Client: The target is Damage-inducible protein DinB: MVALTGEELVAWNDKTAEQWRNLLETHPHLLALPCDVAGVKTVGELMQHIVAAQLRYAERLCGLPATPYEEIRYGTAAEVFATHVQGMDLFRRLIADSAYNWEEEVEFVTRRAGSLMATRKTFFIHAMTHGIRHYAQLATLVRQHGVAPDWPMDYLFMGARWA

The starting minibinder is: LIEEYRAIKARALELAGGDEDAFADLLVDGAKALVKAARARGLDTTEVRHLHQEIIMSLPNFDPDRDPVSAEEAYDR

Here is the predicted structure of the unmutated complex.
Amino acid sequence: MVALTGEELVAWNDKTAEQWRNLLETHPHLLALPCDVAGVKTVGELMQHIVAAQLRYAERLCGLPATPYEEIRYGTAAEVFATHVQGMDLFRRLIADSAYNWEEEVEFVTRRAGSLMATRKTFFIHAMTHGIRHYAQLATLVRQHGVAPDWPMDYLFMGARWA
Amino acid sequence: LIEEYRAIKARALELAGGDEDAFADLLVDGAKALVKAARARGLDTTEVRHLHQEIIMSLPNFDPDRDPVSAEEAYDR
């Protein structure tokens, strides 16, 4: 028995993305709001960053070439969350693979910091929590512009029920 | 090399004027030149490269996913 599974983290990201997709479909102007988180200029660019980071980590963990950022469309909610689905599908493929060694160390080369070495599990957990962190920043930003997310965002509500 | 790196960092901080991405890019450019010059002189760059990594990875907006490149594009290669 384990305390947490990779599928539980993917399910949380799926639920979070579904709620954000619904919000953006009813409020498409949010994509154009100014935002300077992570060096982006708009909410749309932050949304792209979330889903692109997840897709690109999934591709690397699968041994696939990473999709260039400039090829990842983010002009509509549908475009953003098509990329989300691609990333989560790849992560689920890895989780289902009983031969996949999550403790194997791999190199991740960065322009600014050089090489990073970490386990495949570390990069997976990062991709899952990185998305959640940025969605939390988005919740504050869109609320300050008059649009409040209306769903429970905490992981608690993935499994809790009222007594 | 550590003192030279700290001078590069101080200058990058001054020029960037509070812009994190400008600071990071100036610091990376300076670190690249310092490491290249040090290697040409046969000097050990390990300590300065580790310090550089710690500083870059501590930036609030550092995101390795927006920064990954081929090995040839890494600052220290």

Consultant: Every structure and binding outcome here is a computer prediction, not a measurement.

Client: What does P64N+S70D do to the binder?

Consultant: Both are loop positions: P64 grazes target Y57, F108, T110 and L116, and S70 grazes target V109. The pair is predicted to be harmful, leaving no reliable bound arrangement. Such light contacts explain little, though proline may help shape the loop.

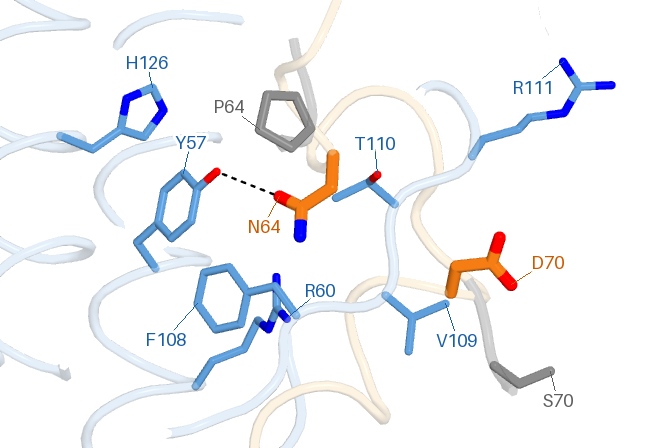
P64N+S70D near target Y57, F108 and V109, with old side chains gray, new ones orange and target residues blue. Each close-up shows one of several predicted models, with close polar atoms joined by dashes; some don't hold up in repeat predictions, and the text doesn't count them.

Client: And D65F+D67T+R77Y?

Consultant: Binder D65 lies against target A53 and Y57, while D67 and R77 form salt bridges with target R111 and E107, respectively. This variant is a poorer predicted binder, with uncertain placement. Removing charges that complement the target may be costly.

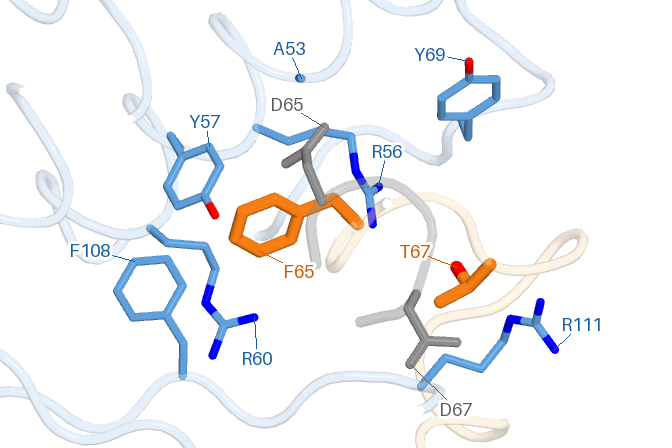
D65F+D67T with target A53, Y57 and R111.

Client: How about D65K+D76P?

Consultant: Binder D65 also hydrogen-bonds to the target's A53 backbone; D76 only brushes target G114. The changes are predicted to be harmful, and no clear binding mode emerges. Reversing a charge or constraining the tail with proline could be responsible.

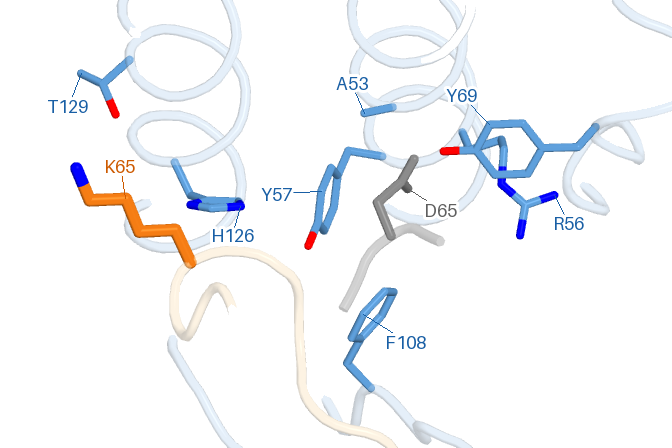
D65K laid onto the baseline pose, near target A53, R56 and Y57.

Client: What happens with H52W+S70F?

Consultant: H52, in the binder's third helix, hydrogen-bonds to the target's R112 backbone, while S70 is peripheral. The result is a poorer predicted binder that lacks a dependable pose. The larger aromatic side chains may not fit.

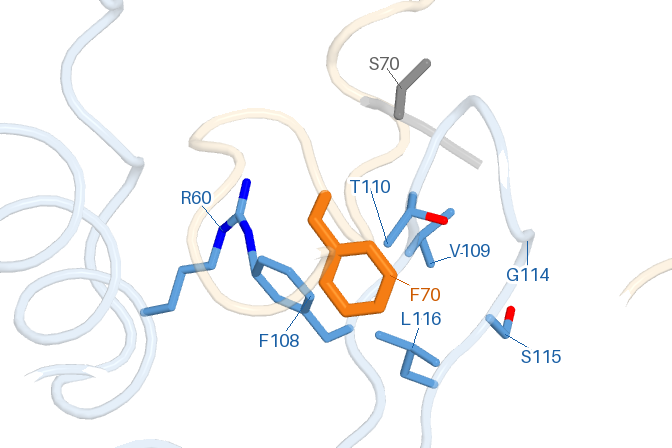
S70F laid onto the baseline pose, near target R60, F108 and V109.

Client: What about V28W+R77Q?

Consultant: V28, in the binder's second helix, rests against target R112, and R77 bonds to target E107 and S115. Together the changes are predicted to be harmful, with the docking unresolved. Tryptophan might crowd the target arginine, and glutamine cannot form a salt bridge.

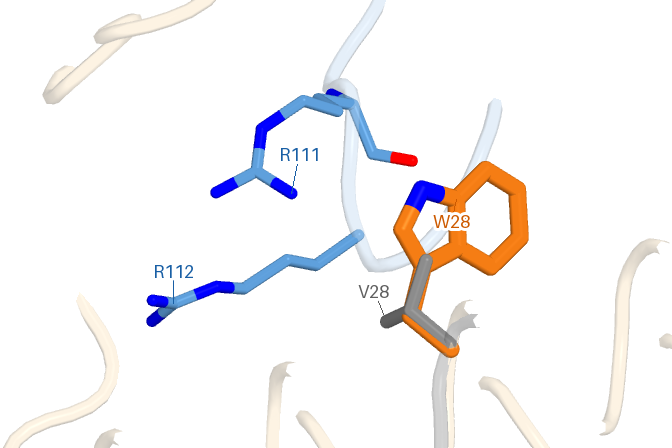
V28W laid onto the baseline pose, beside target R111 and R112.

Client: How does D67Q+V69D+Y75F fare?

Consultant: These binder residues follow the target's 109–114 stretch, with backbone hydrogen bonds from D67 and Y75 to target R111, and from V69 to target V109. It is a poorer predicted binder, without a trustworthy pose. Backbone pairing probably needs support from suitable side chains.

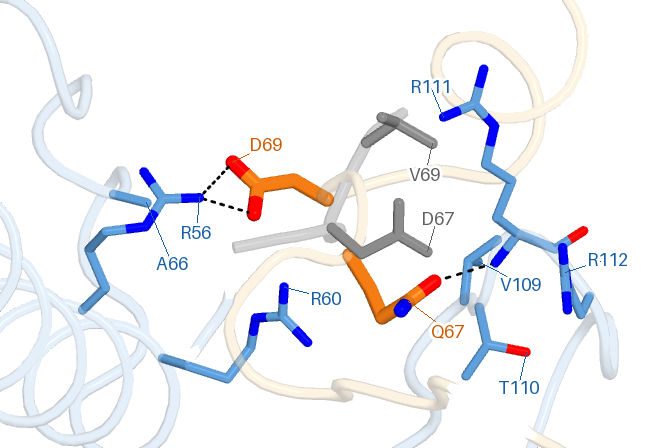
D67Q+V69D with target V109, T110, R111 and R112.

Client: And I56M+P68M+A74S?

Consultant: Binder I56, in the third helix, contacts target R112 and A113. In the loop, P68 meets target F108, and A74 skims target residues 109–111. This is a far better predicted binder and becomes the baseline.

Binder M68 now lies against target R56, Y57, R60 and F108, and its backbone hydrogen-bonds to that R56. Binder S74 bonds to the target's T110 backbone, while M56 keeps only the A113 contact. The binder's D67 salt bridge moves to target R112, as D21 loses its bridge there and D25 its bridge to target R111. Methionine's flexible reach and serine's hydroxyl plausibly seat the loop better, but no change is tested alone.

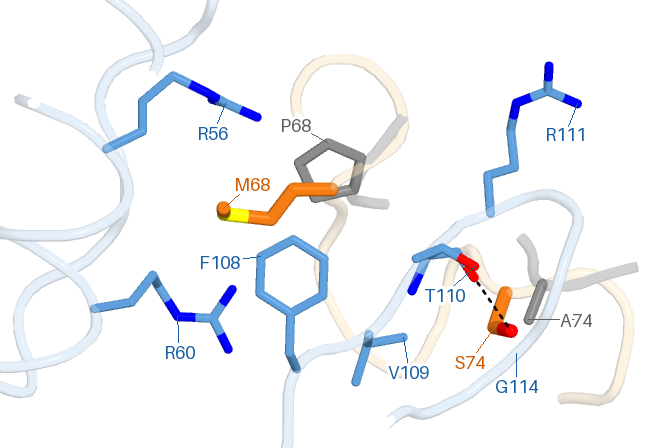
P68M+A74S with target R56, R60, F108 and T110.

Client: From that baseline, what about V28D+D63T+E73Q?

Consultant: Binder V28 contacts target R112, D63 hydrogen-bonds to target H49, and E73 grazes target R111. The combination is predicted to be very harmful. Binder T63 touches H49 without the hydrogen bond, and M68 loses target Y57; D28 and Q73 keep the old contacts. Binder D21 and D25 regain salt bridges to the target arginines, which apparently cannot offset a less well-seated loop.

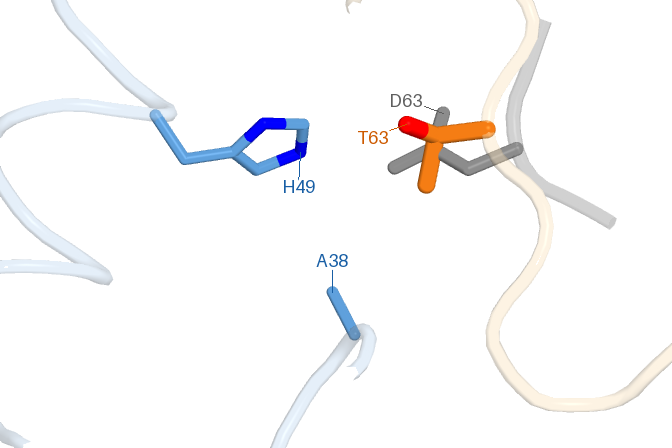
D63T with target A38 and H49.

Client: What does R66F+D67Q+D76S do?

Consultant: Binder R66 bonds to the target's A38 backbone and touches target H49 and Y69. D67 grips target residues 110–112, while D76 has little contact. The variant is a much poorer predicted binder and finds no convincing placement. Neutralizing D67 beside two target arginines is a plausible cause, as is losing R66's polar end.

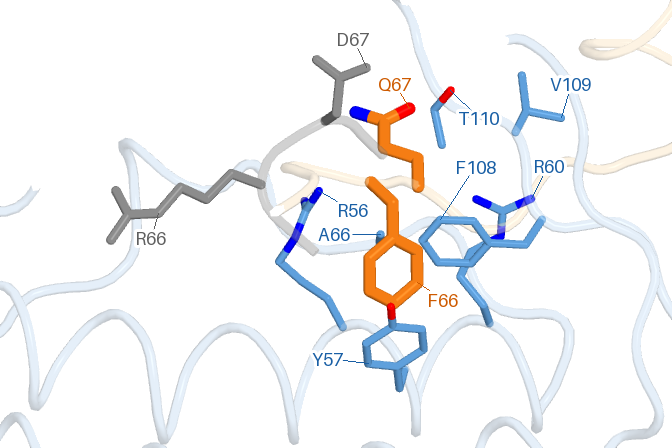
R66F+D67Q laid onto the baseline pose, near target R56, Y57 and T110.

Client: And D63N+D67N+E73M?

Consultant: Binder D63 bonds to target H49, D67 pairs with target R112, and E73 brushes target R111. These changes are predicted to be strongly harmful, leaving the complex ill-defined. Asparagine nearly preserves aspartate's shape, so charge may matter, although three acids disappear at once.

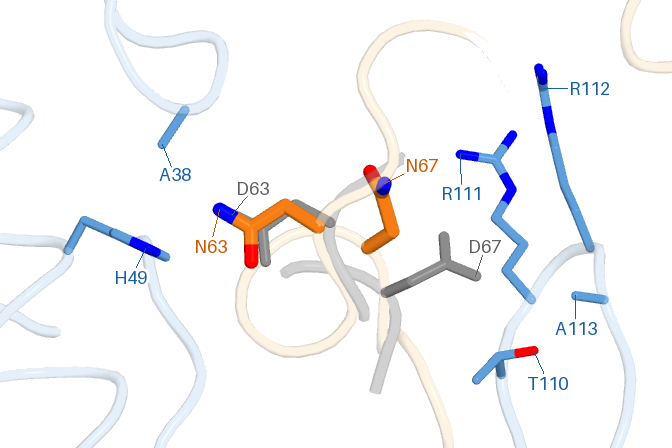
D63N+D67N with target H49, R111 and R112.

Client: How about F62D+A71P?

Consultant: Binder F62 nestles against target T110, R112 and A113, and A71 just reaches target V109. The pair gives a far poorer predicted binder, with no reliable pose. A small, charged aspartate probably cannot replace the ring's broad contact.

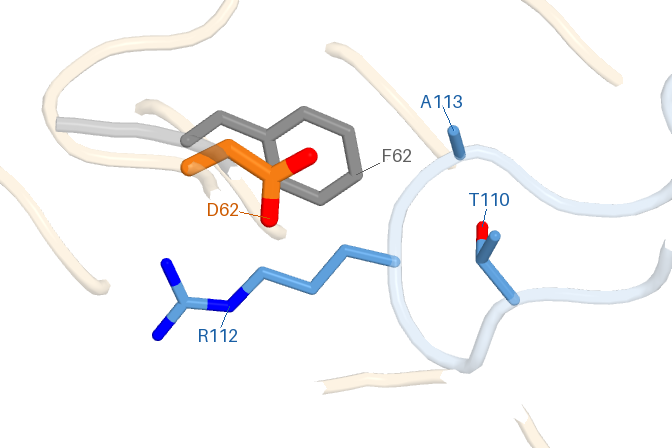
F62D with target T110, R112 and A113.

Client: What happens with F62T+D65S+D76T?

Consultant: Binder F62 supplies that ring, and D76 skims target G114. In this baseline, D65 hydrogen-bonds to target Y57, H126 and H130. The set is predicted to be very harmful, and its placement is unclear. Threonine likely covers too little surface, and serine can hardly reproduce the aspartate's network.

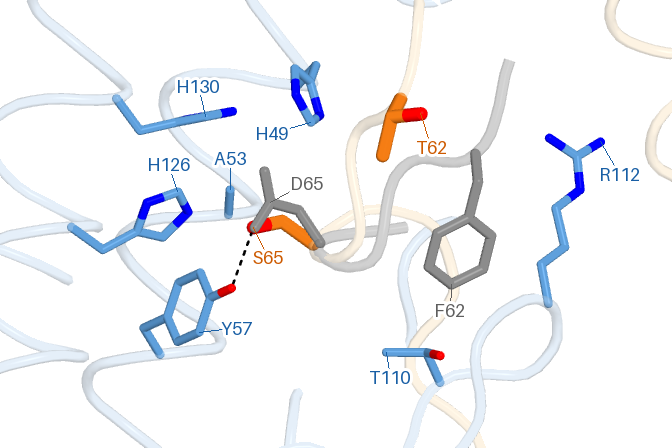
F62T+D65S with target Y57, R112, H126 and H130.

Client: What about D65E+S74Q?

Consultant: Binder D65 holds that network, and S74 bonds to the target's T110 backbone. This is a much poorer predicted binder, lacking a settled bound arrangement. Both replacements stay polar but are longer, suggesting that at least one site needs a short side chain.

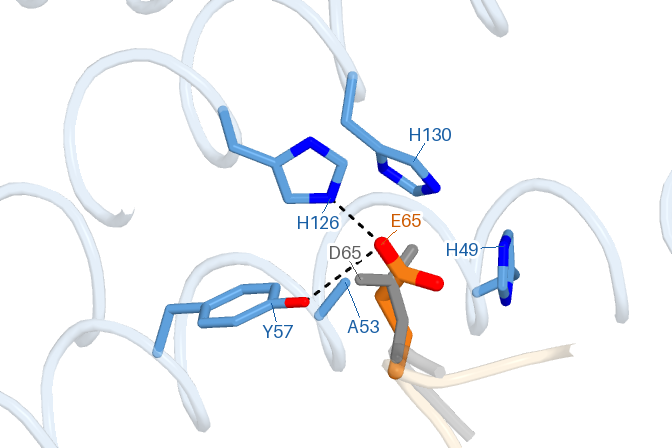
D65E with target Y57, H126 and H130.

Client: And V28T+V69D+A71V?

Consultant: Binder V28 touches target R112, V69 pairs its backbone with target V109 and lies along residues 109–111, and A71 grazes V109. The changes are predicted to be severely harmful. Binder T28 keeps its contact, but D69 leaves the target strand and only brushes target R56, while V71 has no lasting partner. Binder R66 also loses its bond to target A38. Disrupted strand pairing likely outweighs D25's regained salt bridges to the target arginines.

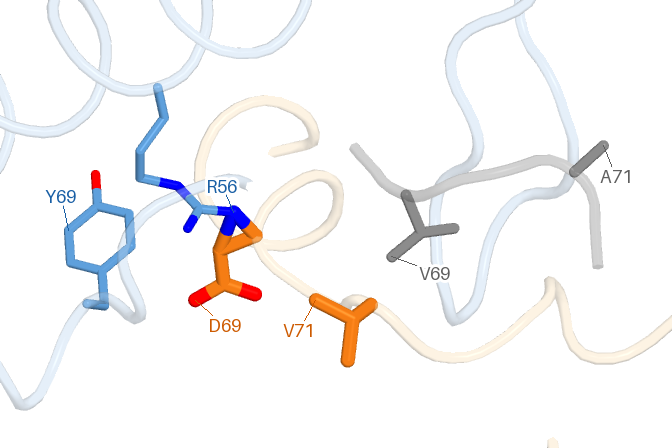
V69D+A71V near target R56 and Y69, with the old binder laid onto the new pose.

Client: How does R66K+A71P fare?

Consultant: Binder R66 reaches target A38, H49 and Y69, while A71 only skims target V109. The pair is predicted to be helpful and becomes the baseline. Binder K66 keeps target Y69, gives up A38 and H49, and bonds through its backbone to target R56. Binder P71 now rests on target V109, and Q53 gains contact with target A113.

Lysine preserves the charge and proline may steady the loop, though their contributions cannot be separated. Since proline is tolerated here, F62D looks the likelier problem in F62D+A71P.

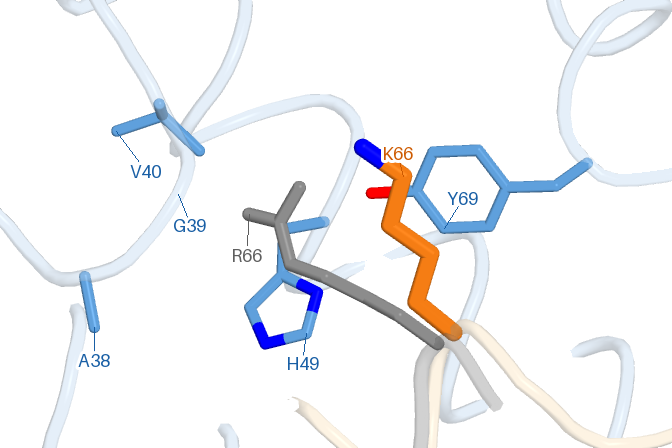
R66K with target A38, H49 and Y69.

Client: What does K36R+S70P do?

Consultant: K36, in the binder's second helix, has no stable target contact, and S70 lightly touches target R60 and V109. The outcome is a far poorer predicted binder, with no dependable pose. The contacts don't explain this, but proline might distort the backbone next to binder V69's strand pairing.

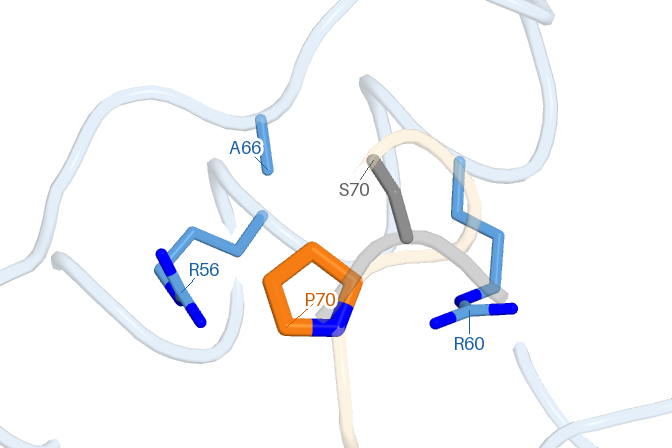
S70P with target R56, R60 and A66.

Client: Which design comes out best overall?

Consultant: The one carrying I56M+P68M+A74S and R66K+A71P, a far better predicted binder than the start, with a confidently modelled interface: LIEEYRAIKARALELAGGDEDAFADLLVDGAKALVKAARARGLDTTEVRHLHQEIMMSLPNFDPDKDMVSPEESYDR

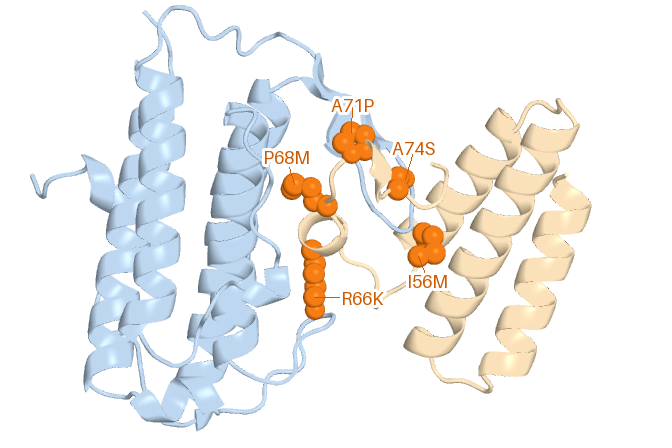
The final complex, with the target pale blue, the binder pale orange and side chains that differ from the start as orange spheres.

Client: So what does this target want from a binder?

Consultant: The predictions favor a long loop fitted along target residues 107–116 and against the neighboring helices. Changes always come in groups, so individual preferences are inferences.

On the polar side, they favor short acids at binder 63, 65 and 67: D63 for target H49, D65 for target Y57, H126 and H130, and D67 for target R112. Binder S74 offers a small hydrogen-bonding group to target T110, R77 complements target E107, and lysine suits binder 66.

For packing, they favor an aromatic F62, a flexible M68 reaching target Y57 and F108, and V69 and P71 against target V109. Binder V69 and Y75 also pair with the target's backbone. From the binder's helices, V28, H52, Q53, M56 and M57 support the target's 112–116 stretch.

The predictions argue against neutralizing the three aspartates, lengthening D65 and S74 together, shrinking F62, charging V69, or replacing S70 despite its light contacts. Extra salt bridges from the binder's second helix appear to be no substitute for a well-seated loop.